# Reading a nanobody interface against a bacterial DUF192 protein

The target was a bacterial protein containing a DUF192 domain, and the sequence used may represent just one domain of it.

Target sequence: MTMRFDAVVSVRFLQSAEGGRRTDIVGQVYACPLFVAGRVFACRVLLQEGRAVLGESYELPVAFLFPEDALAVANVGEGVSLWEGRTIARGRILRVAWRRLQE

The binder was a 120-residue nanobody (VHH), numbered sequentially along its chain rather than by an antibody scheme.

Starting nanobody: EVQLVESGGGLVQPGGSLRLSCTTSTSLSSFNVLGWYRQAPGKQRELVASIAPYGYTFYADSMKGRFTISRDNARNTVFLEMNNLTTEDTAVYYCNAKRIGRSLEETNYWGQGTQVTVSS

The predicted pose of the binder on its target:
């Protein structure tokens, strides 16, 4: 079963010395706030390798809790960060998934 | 101008409890992250707890299970409930509010701090 996603982000996880996490993230799905365009959105991030190594970069699928609100401002190229009490990853929106608008 | 005012500090015996309050001059929703930091004499300021929208909270490892951060948007107030205090919790506690701009720049606003002293 694959997770449906609303966007793909390219982010680098900060090292501990940069103020990031103390340990790698382990798990295939990681829930966190995502900052973009001066706003914060709840999301789940797919870690396809089952982990995120500090200092490494990843292209991560993201599913927003409220995708319509998030996608209104989450344009390709926008800067993003992931948060866990502090910024733990930085990068940009790479792609947004096509969505059928409700009429 | 953004102003943050802490209250609720004081002297407490080991094992006791305190509730710190921080009232902001602007709506809490105008900030991306709210939090509490502390600084003990001779030590660096350290994050105690923070809160973001959608109920996301974070606690430093040594505070887990003892401290609870919460917010009351109607009163523009952030709280830190501290239980089972020890002398190692003695510090000045600072309220922090953070705005994160479109370029991901962080602007931090700090209160003046409130002293918490845990001693027999």
């Amino acid at each position: 079963m694959t997770m449906r996603f609303d966007a793909v982000v390219s982010v680098r996880f900060l090292q501990s010395a940069e103020g990031g996490r103390r340990t790698d993230i382990v798990g295939q799905v990681y829930a966190c706030p995502l900052f973009v365009a001066g706003r914060v959105f709840a999301c789940r991030v797919l870690l396809q390798e089952g982990r995120a190594v500090l200092g490494e970069s990843y292209e991560l699928p993201v599913a927003f809790l409220f995708p319509e609100d998030a996608l209104a401002v989450a344009n390709v190229g926008e800067g993003v960060s992931l948060w866990e009490g502090r910024t733990i990853a930085r990068g940009r929106i790479l792609r947004v998934a096509w969505r059928r608008l409700q009429e | 101008e953004v102003q943050l005012v802490e209250s609720g500090g004081g002297l407490v015996q080991p094992g006791g409890s305190l509730r710190l309050s921080c009232t902001t001059s602007t709506s809490l929703s105008s900030f991306n992250v709210l939090g509490w930091y502390r600084q003990a004499p001779g030590k660096q300021r350290e994050l105690v707890a923070s809160i973001a929208p959608y109920g996301y909270t974070f606690y430093a490892d040594s505070m887990k299970g003892r401290f609870t951060i919460s917010r009351d948007n109607a009163r523009n107030t952030v709280f830190l409930e501290m239980n089972n205090l020890t002398t190692e919790d003695t510090a000045v506690y600072y309220c922090n509010a953070k705005r994160i701009g479109r370029s991901l720049e962080e602007t931090n606003y700090w209160g003046q701090g409130t002293q918490v002293t845990v001693s027999s």

The site lay on the target's strands and adjoining loops, around P33, F35, V40 and W83. All structures here, and every gain, loss or tie, were computed rather than measured. Each variant was made from the baseline, the best design up to that point, and compared with it.

## 1. Y56→I

Binder Y56, in CDR2, rested against target C32, P33 and A42. With Y56→I in place, the nanobody was predicted to bind more loosely, and the baseline stayed.

The variant had no reliable pose. In this starting arrangement, the shorter isoleucine may have been unable to cover the surface that the ring reached.

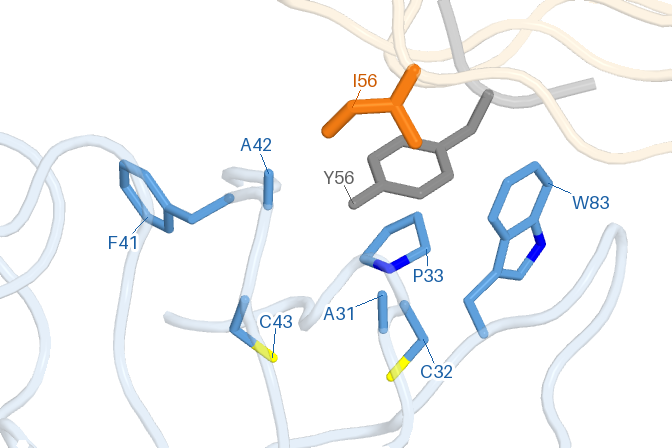
Y56→I near target C32, P33 and A42, with the old side chain gray, the new one orange and target residues blue. The close-ups each come from a single predicted structure, whose polar contacts are dashed; the discussion ignores those that don't recur across predictions.

## 2. E106→Y

Binder E106, in CDR3, formed a hydrogen bond with target T87. E106→Y gave a design expected to be a poorer binder than the baseline, and it was dropped.

Its placement on the target was uncertain. Tyrosine can form hydrogen bonds, but its rigid ring probably could not present the hydroxyl where the carboxylate had been.

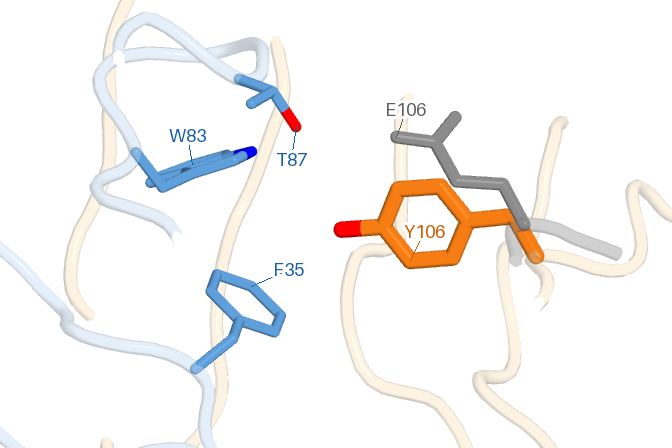
E106→Y laid onto the earlier design's pose, near target F35, W83 and T87.

## 3. E106→P

Proline next replaced the same binder glutamate, the partner of target T87. The model indicated a weaker interface, so glutamate remained.

No dependable pose emerged. Proline has no polar side-chain group and also constrains the backbone. Both results at this position were consistent with a useful hydrogen bond to T87.

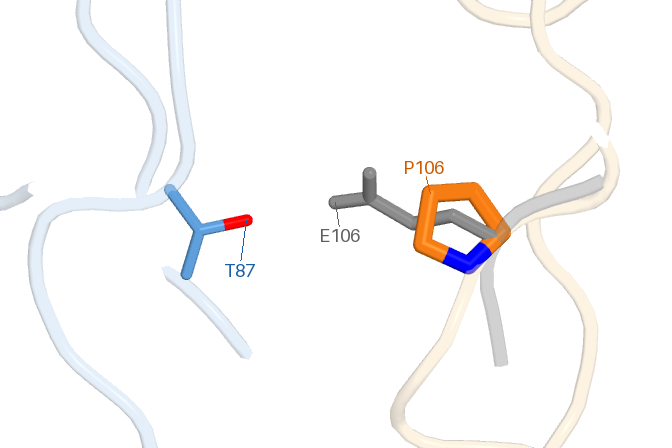
E106→P laid onto the earlier design's pose, beside target T87.

## 4. F58→N

Binder F58, in CDR2, lay against the target loop at E84 and G85. Once F58→N was introduced, predicted binding loosened, and the substitution was discarded.

The variant could not be placed with confidence. Glycine leaves its backbone open to a flat ring, and the small, polar asparagine probably covered that surface less well.

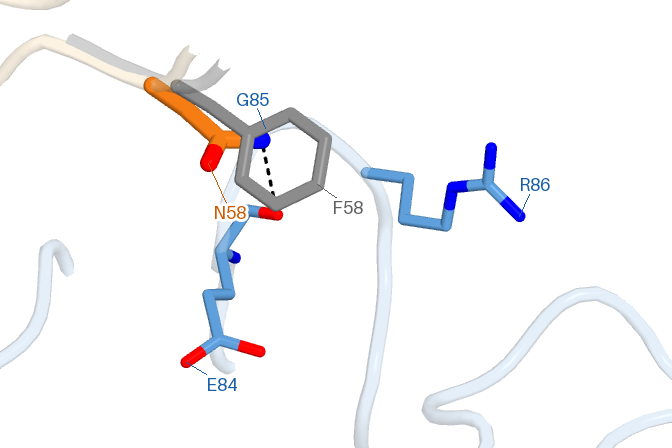
F58→N near target E84, G85 and R86.

## 5. Y56→M

Methionine replaced binder Y56, the ring contacting target C32, P33 and A42. The result was predicted to be a poorer binder than the baseline and was set aside.

Its binding geometry was unresolved. Like isoleucine, methionine is nonpolar but lacks a flat face, which may have mattered among these particular neighbours.

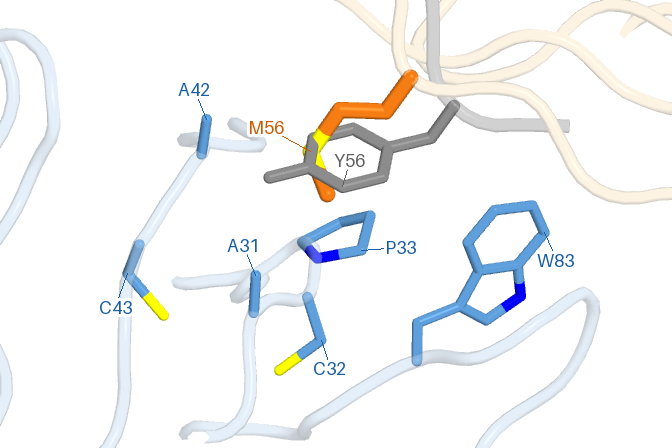
Y56→M near target C32, P33 and A42.

## 6. A52→I

Binder A52, in CDR2, touched target W83. According to the model, A52→I strengthened the interface, and this variant became the baseline.

I52 kept the W83 contact and also reached target P33. Elsewhere, binder L104 gained contact with target F35, while binder N32 lost it. The larger aliphatic side chain plausibly filled nonpolar space that alanine had left empty.

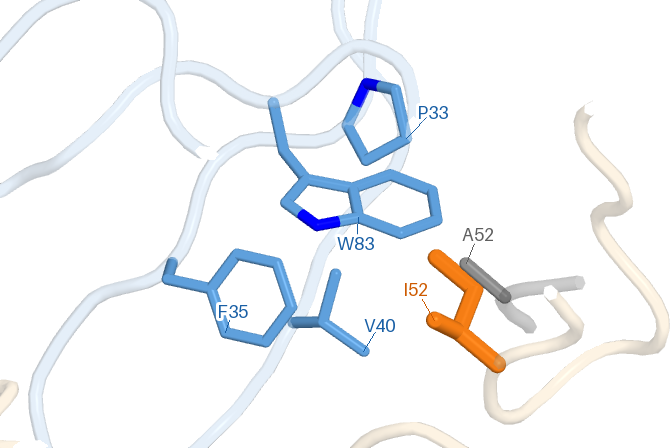
A52→I among target P33, F35, V40 and W83.

## 7. V33→M

Binder V33, in CDR1, sat against the rings of target F35 and W83. With V33→M, the nanobody was predicted to bind far more loosely, so valine stayed.

No trustworthy pose was found. Compact valine may have fitted a space that the longer methionine crowded.

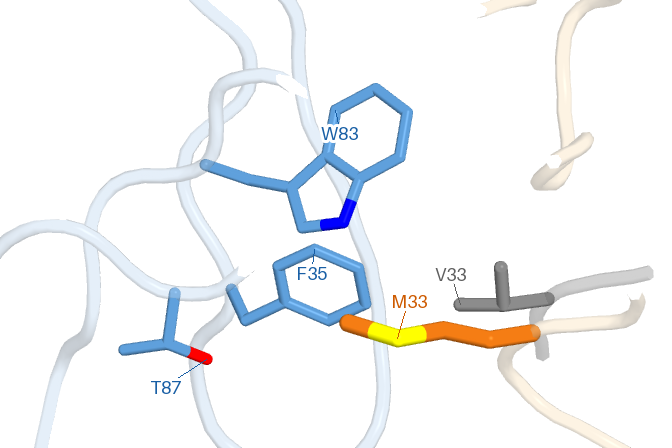
V33→M near target F35, W83 and T87.

## 8. L104→W

Binder L104, in CDR3, contacted target F35, G79, V80 and S81. L104→W was expected to make a much poorer binder than the baseline and was rejected.

The modelled placement was unreliable. Tryptophan preserved the hydrophobic character, but its broad indole ring probably did not fit where leucine had.

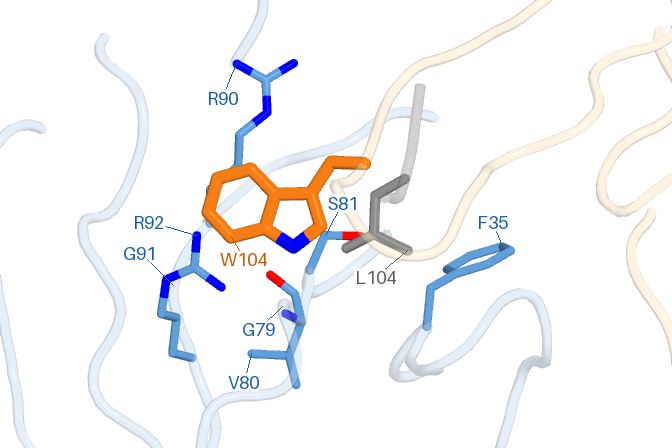
L104→W near target F35, G79, V80 and S81.

## 9. I52→W

Binder I52 touched target P33 and W83. The model indicated that I52→W greatly weakened the interface, and isoleucine was retained.

The variant lacked a convincing pose. The series of alanine, isoleucine and tryptophan suggested a space with room for moderate growth but not for a fused ring.

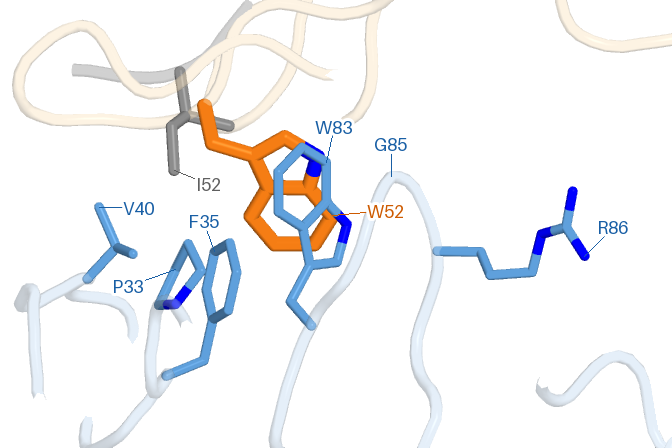
I52→W laid onto the earlier design's pose, near target P33, F35 and W83.

## 10. F58→Y

Tyrosine replaced binder F58, which lay along target E84 and G85. With this substitution, the nanobody was predicted to bind about as before, and the baseline kept phenylalanine.

Y58 contacted the same residues. Set beside the asparagine result, this suggested that the ring was the useful feature and the hydroxyl added little.

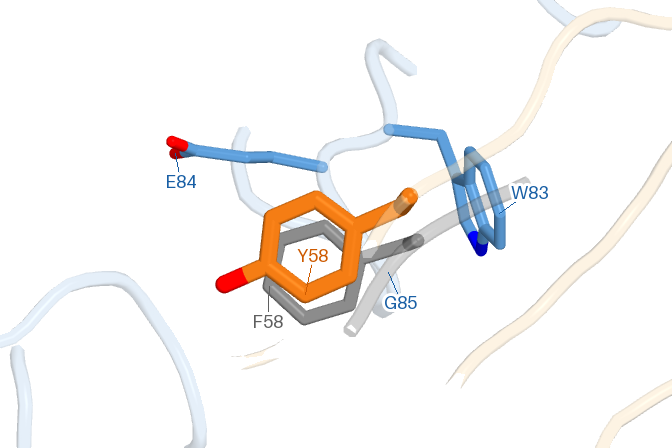
F58→Y near target W83, E84 and G85.

## 11. S50→D

Binder S50, in CDR2, touched target W83. S50→D produced a predicted poorer binder than the baseline and was not kept.

Its pose was uncertain. Placing a carboxylate against tryptophan probably meant stripping water from a charge without supplying a compensating partner.

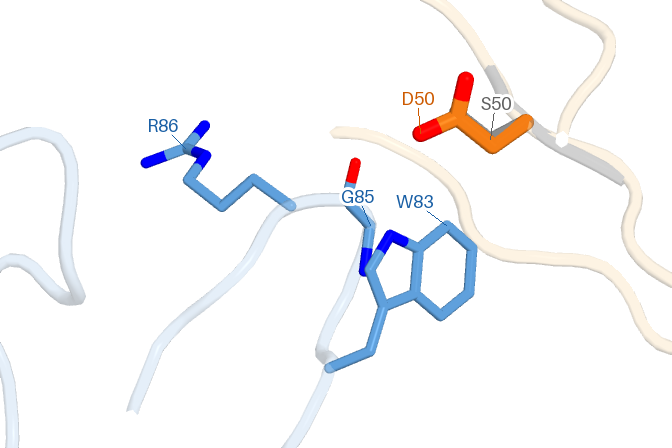
S50→D laid onto the earlier design's pose, near target W83, G85 and R86.

## 12. K98→L

Binder K98, in CDR3, had no consistent contact with the target. In the model, K98→L greatly strengthened the interface, and the variant became the baseline, carrying I52 with it.

L98 settled against target F35 and W83, and the pose shifted. Binder V33 gained target V40, binder I52 exchanged target W83 for A42, and the binder's framework Y37 formed a hydrogen bond to the backbone of target G85. Binder Y56 lost target P33, and binder F58 lost target E84.

Replacing a charge with a hydrophobic group beside the aromatic rings was the likely cause, although the rearrangement may also have contributed.

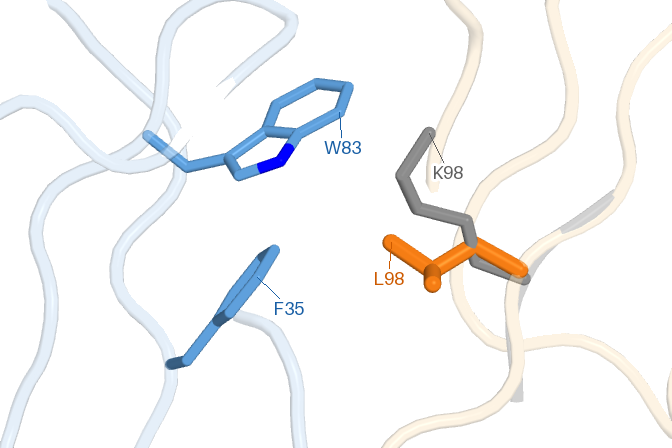
K98→L beside target F35 and W83, with the old binder laid onto the new pose.

## 13. L104→A

Binder L104 now contacted target F35, V36 and V80. Once L104→A was introduced, the nanobody was predicted to bind far more loosely, so leucine stayed.

No well-defined pose remained. Alanine probably left the nonpolar patch uncovered. Together with the tryptophan result, this pointed to a need for intermediate size.

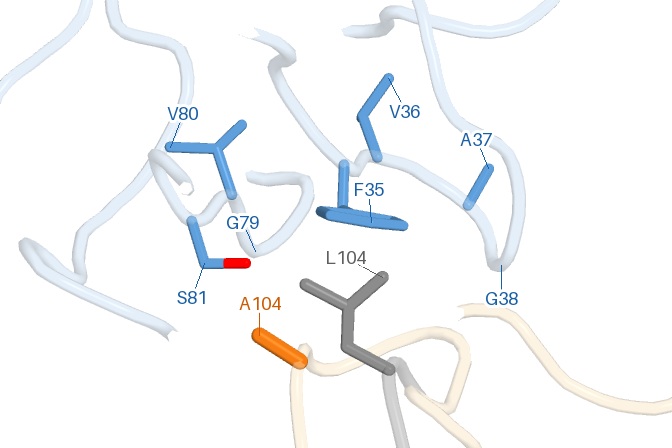
L104→A near target F35, V36 and V80.

## 14. N32→T

Binder N32, in CDR1, touched target V40 and formed a hydrogen bond to the backbone of target G38. N32→T was expected to be on par with the baseline, which remained unchanged.

T32 kept the V40 contact without the hydrogen bond, and binder V33 lost touch with V40. The bond may have been worth little, since water can satisfy an exposed backbone group.

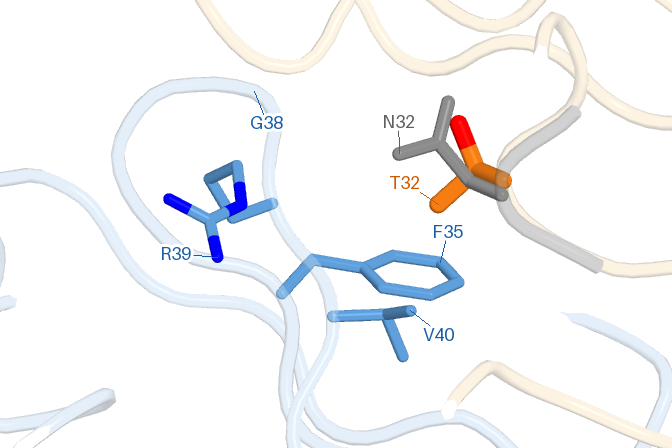
N32→T near target G38, R39 and V40.

## 15. R102→K

Binder R102, in CDR3, touched target A37 and formed a salt bridge with target E78. The model indicated that R102→K greatly weakened the interface, and arginine was retained.

K102 still touched A37 but lost the salt bridge, while binder F58 regained target E84. Positive charge alone was apparently insufficient: arginine's longer reach and broad guanidinium group may have suited E78 better.

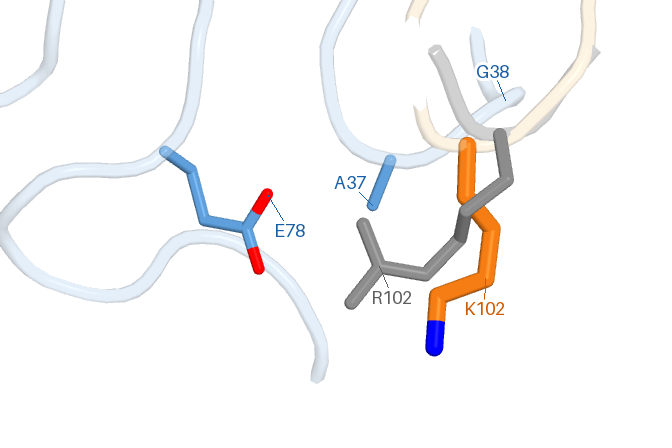
R102→K near target A37, G38 and E78.

## 16. Y56→I

Binder Y56 now rested against target A42 and L65. With Y56→I on this background, the nanobody was predicted to bind more tightly, and the variant became the baseline.

I56 kept both contacts and added target F66, although a backbone hydrogen bond between binder G101 and target G38 was lost. The same substitution had lowered predicted binding in variant 1. Since then, I52 and L98 had arrived and the pose had moved, probably giving position 56 a hydrophobic setting better suited to isoleucine.

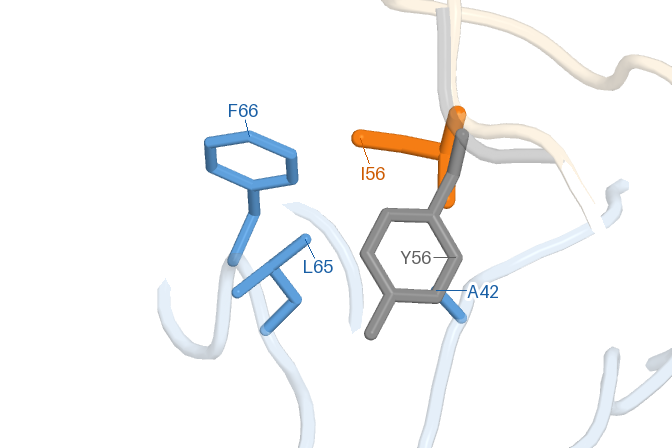
Y56→I near target A42, L65 and F66.

## The resulting design

The best design overall combined A52→I, K98→L and Y56→I. It had a confidently modelled interface and was predicted to bind far better than the starting nanobody.

Final sequence: EVQLVESGGGLVQPGGSLRLSCTTSTSLSSFNVLGWYRQAPGKQRELVASIIPYGITFYADSMKGRFTISRDNARNTVFLEMNNLTTEDTAVYYCNALRIGRSLEETNYWGQGTQVTVSS

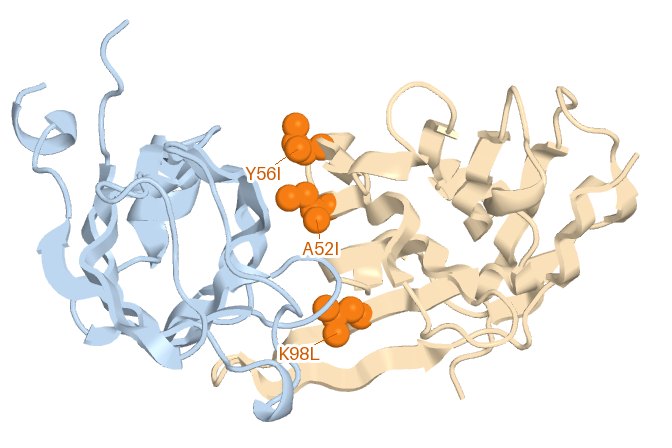
The whole final complex, with the target pale blue, the binder pale orange and side chains that differ from the start as orange spheres.

## What this target wants from a binder

The predictions favored well-fitted aliphatic side chains around target F35 and W83. Binder V33 and L98 contacted both rings, while binder L104 covered target F35, V36 and V80. In CDR2, I52 met target V40 and A42, and I56 met target A42, L65 and F66, though isoleucine at 56 was favored only in the later arrangement. Binder position 58 favored an aromatic ring, which ended against target C32, P33 and A42.

Among the binder's polar residues, the predictions favored keeping E106 for its hydrogen bond to target T87, while position 32 accepted asparagine or threonine. They strongly preferred arginine to lysine at 102, although its salt bridge to target E78 was not among the final design's contacts.

The predictions argued against charge beside target W83, whether aspartate at binder position 50 or lysine at 98. They also disfavored poorly matched sizes in the binder: methionine at 33, tryptophan at 52, and either tryptophan or alanine at 104.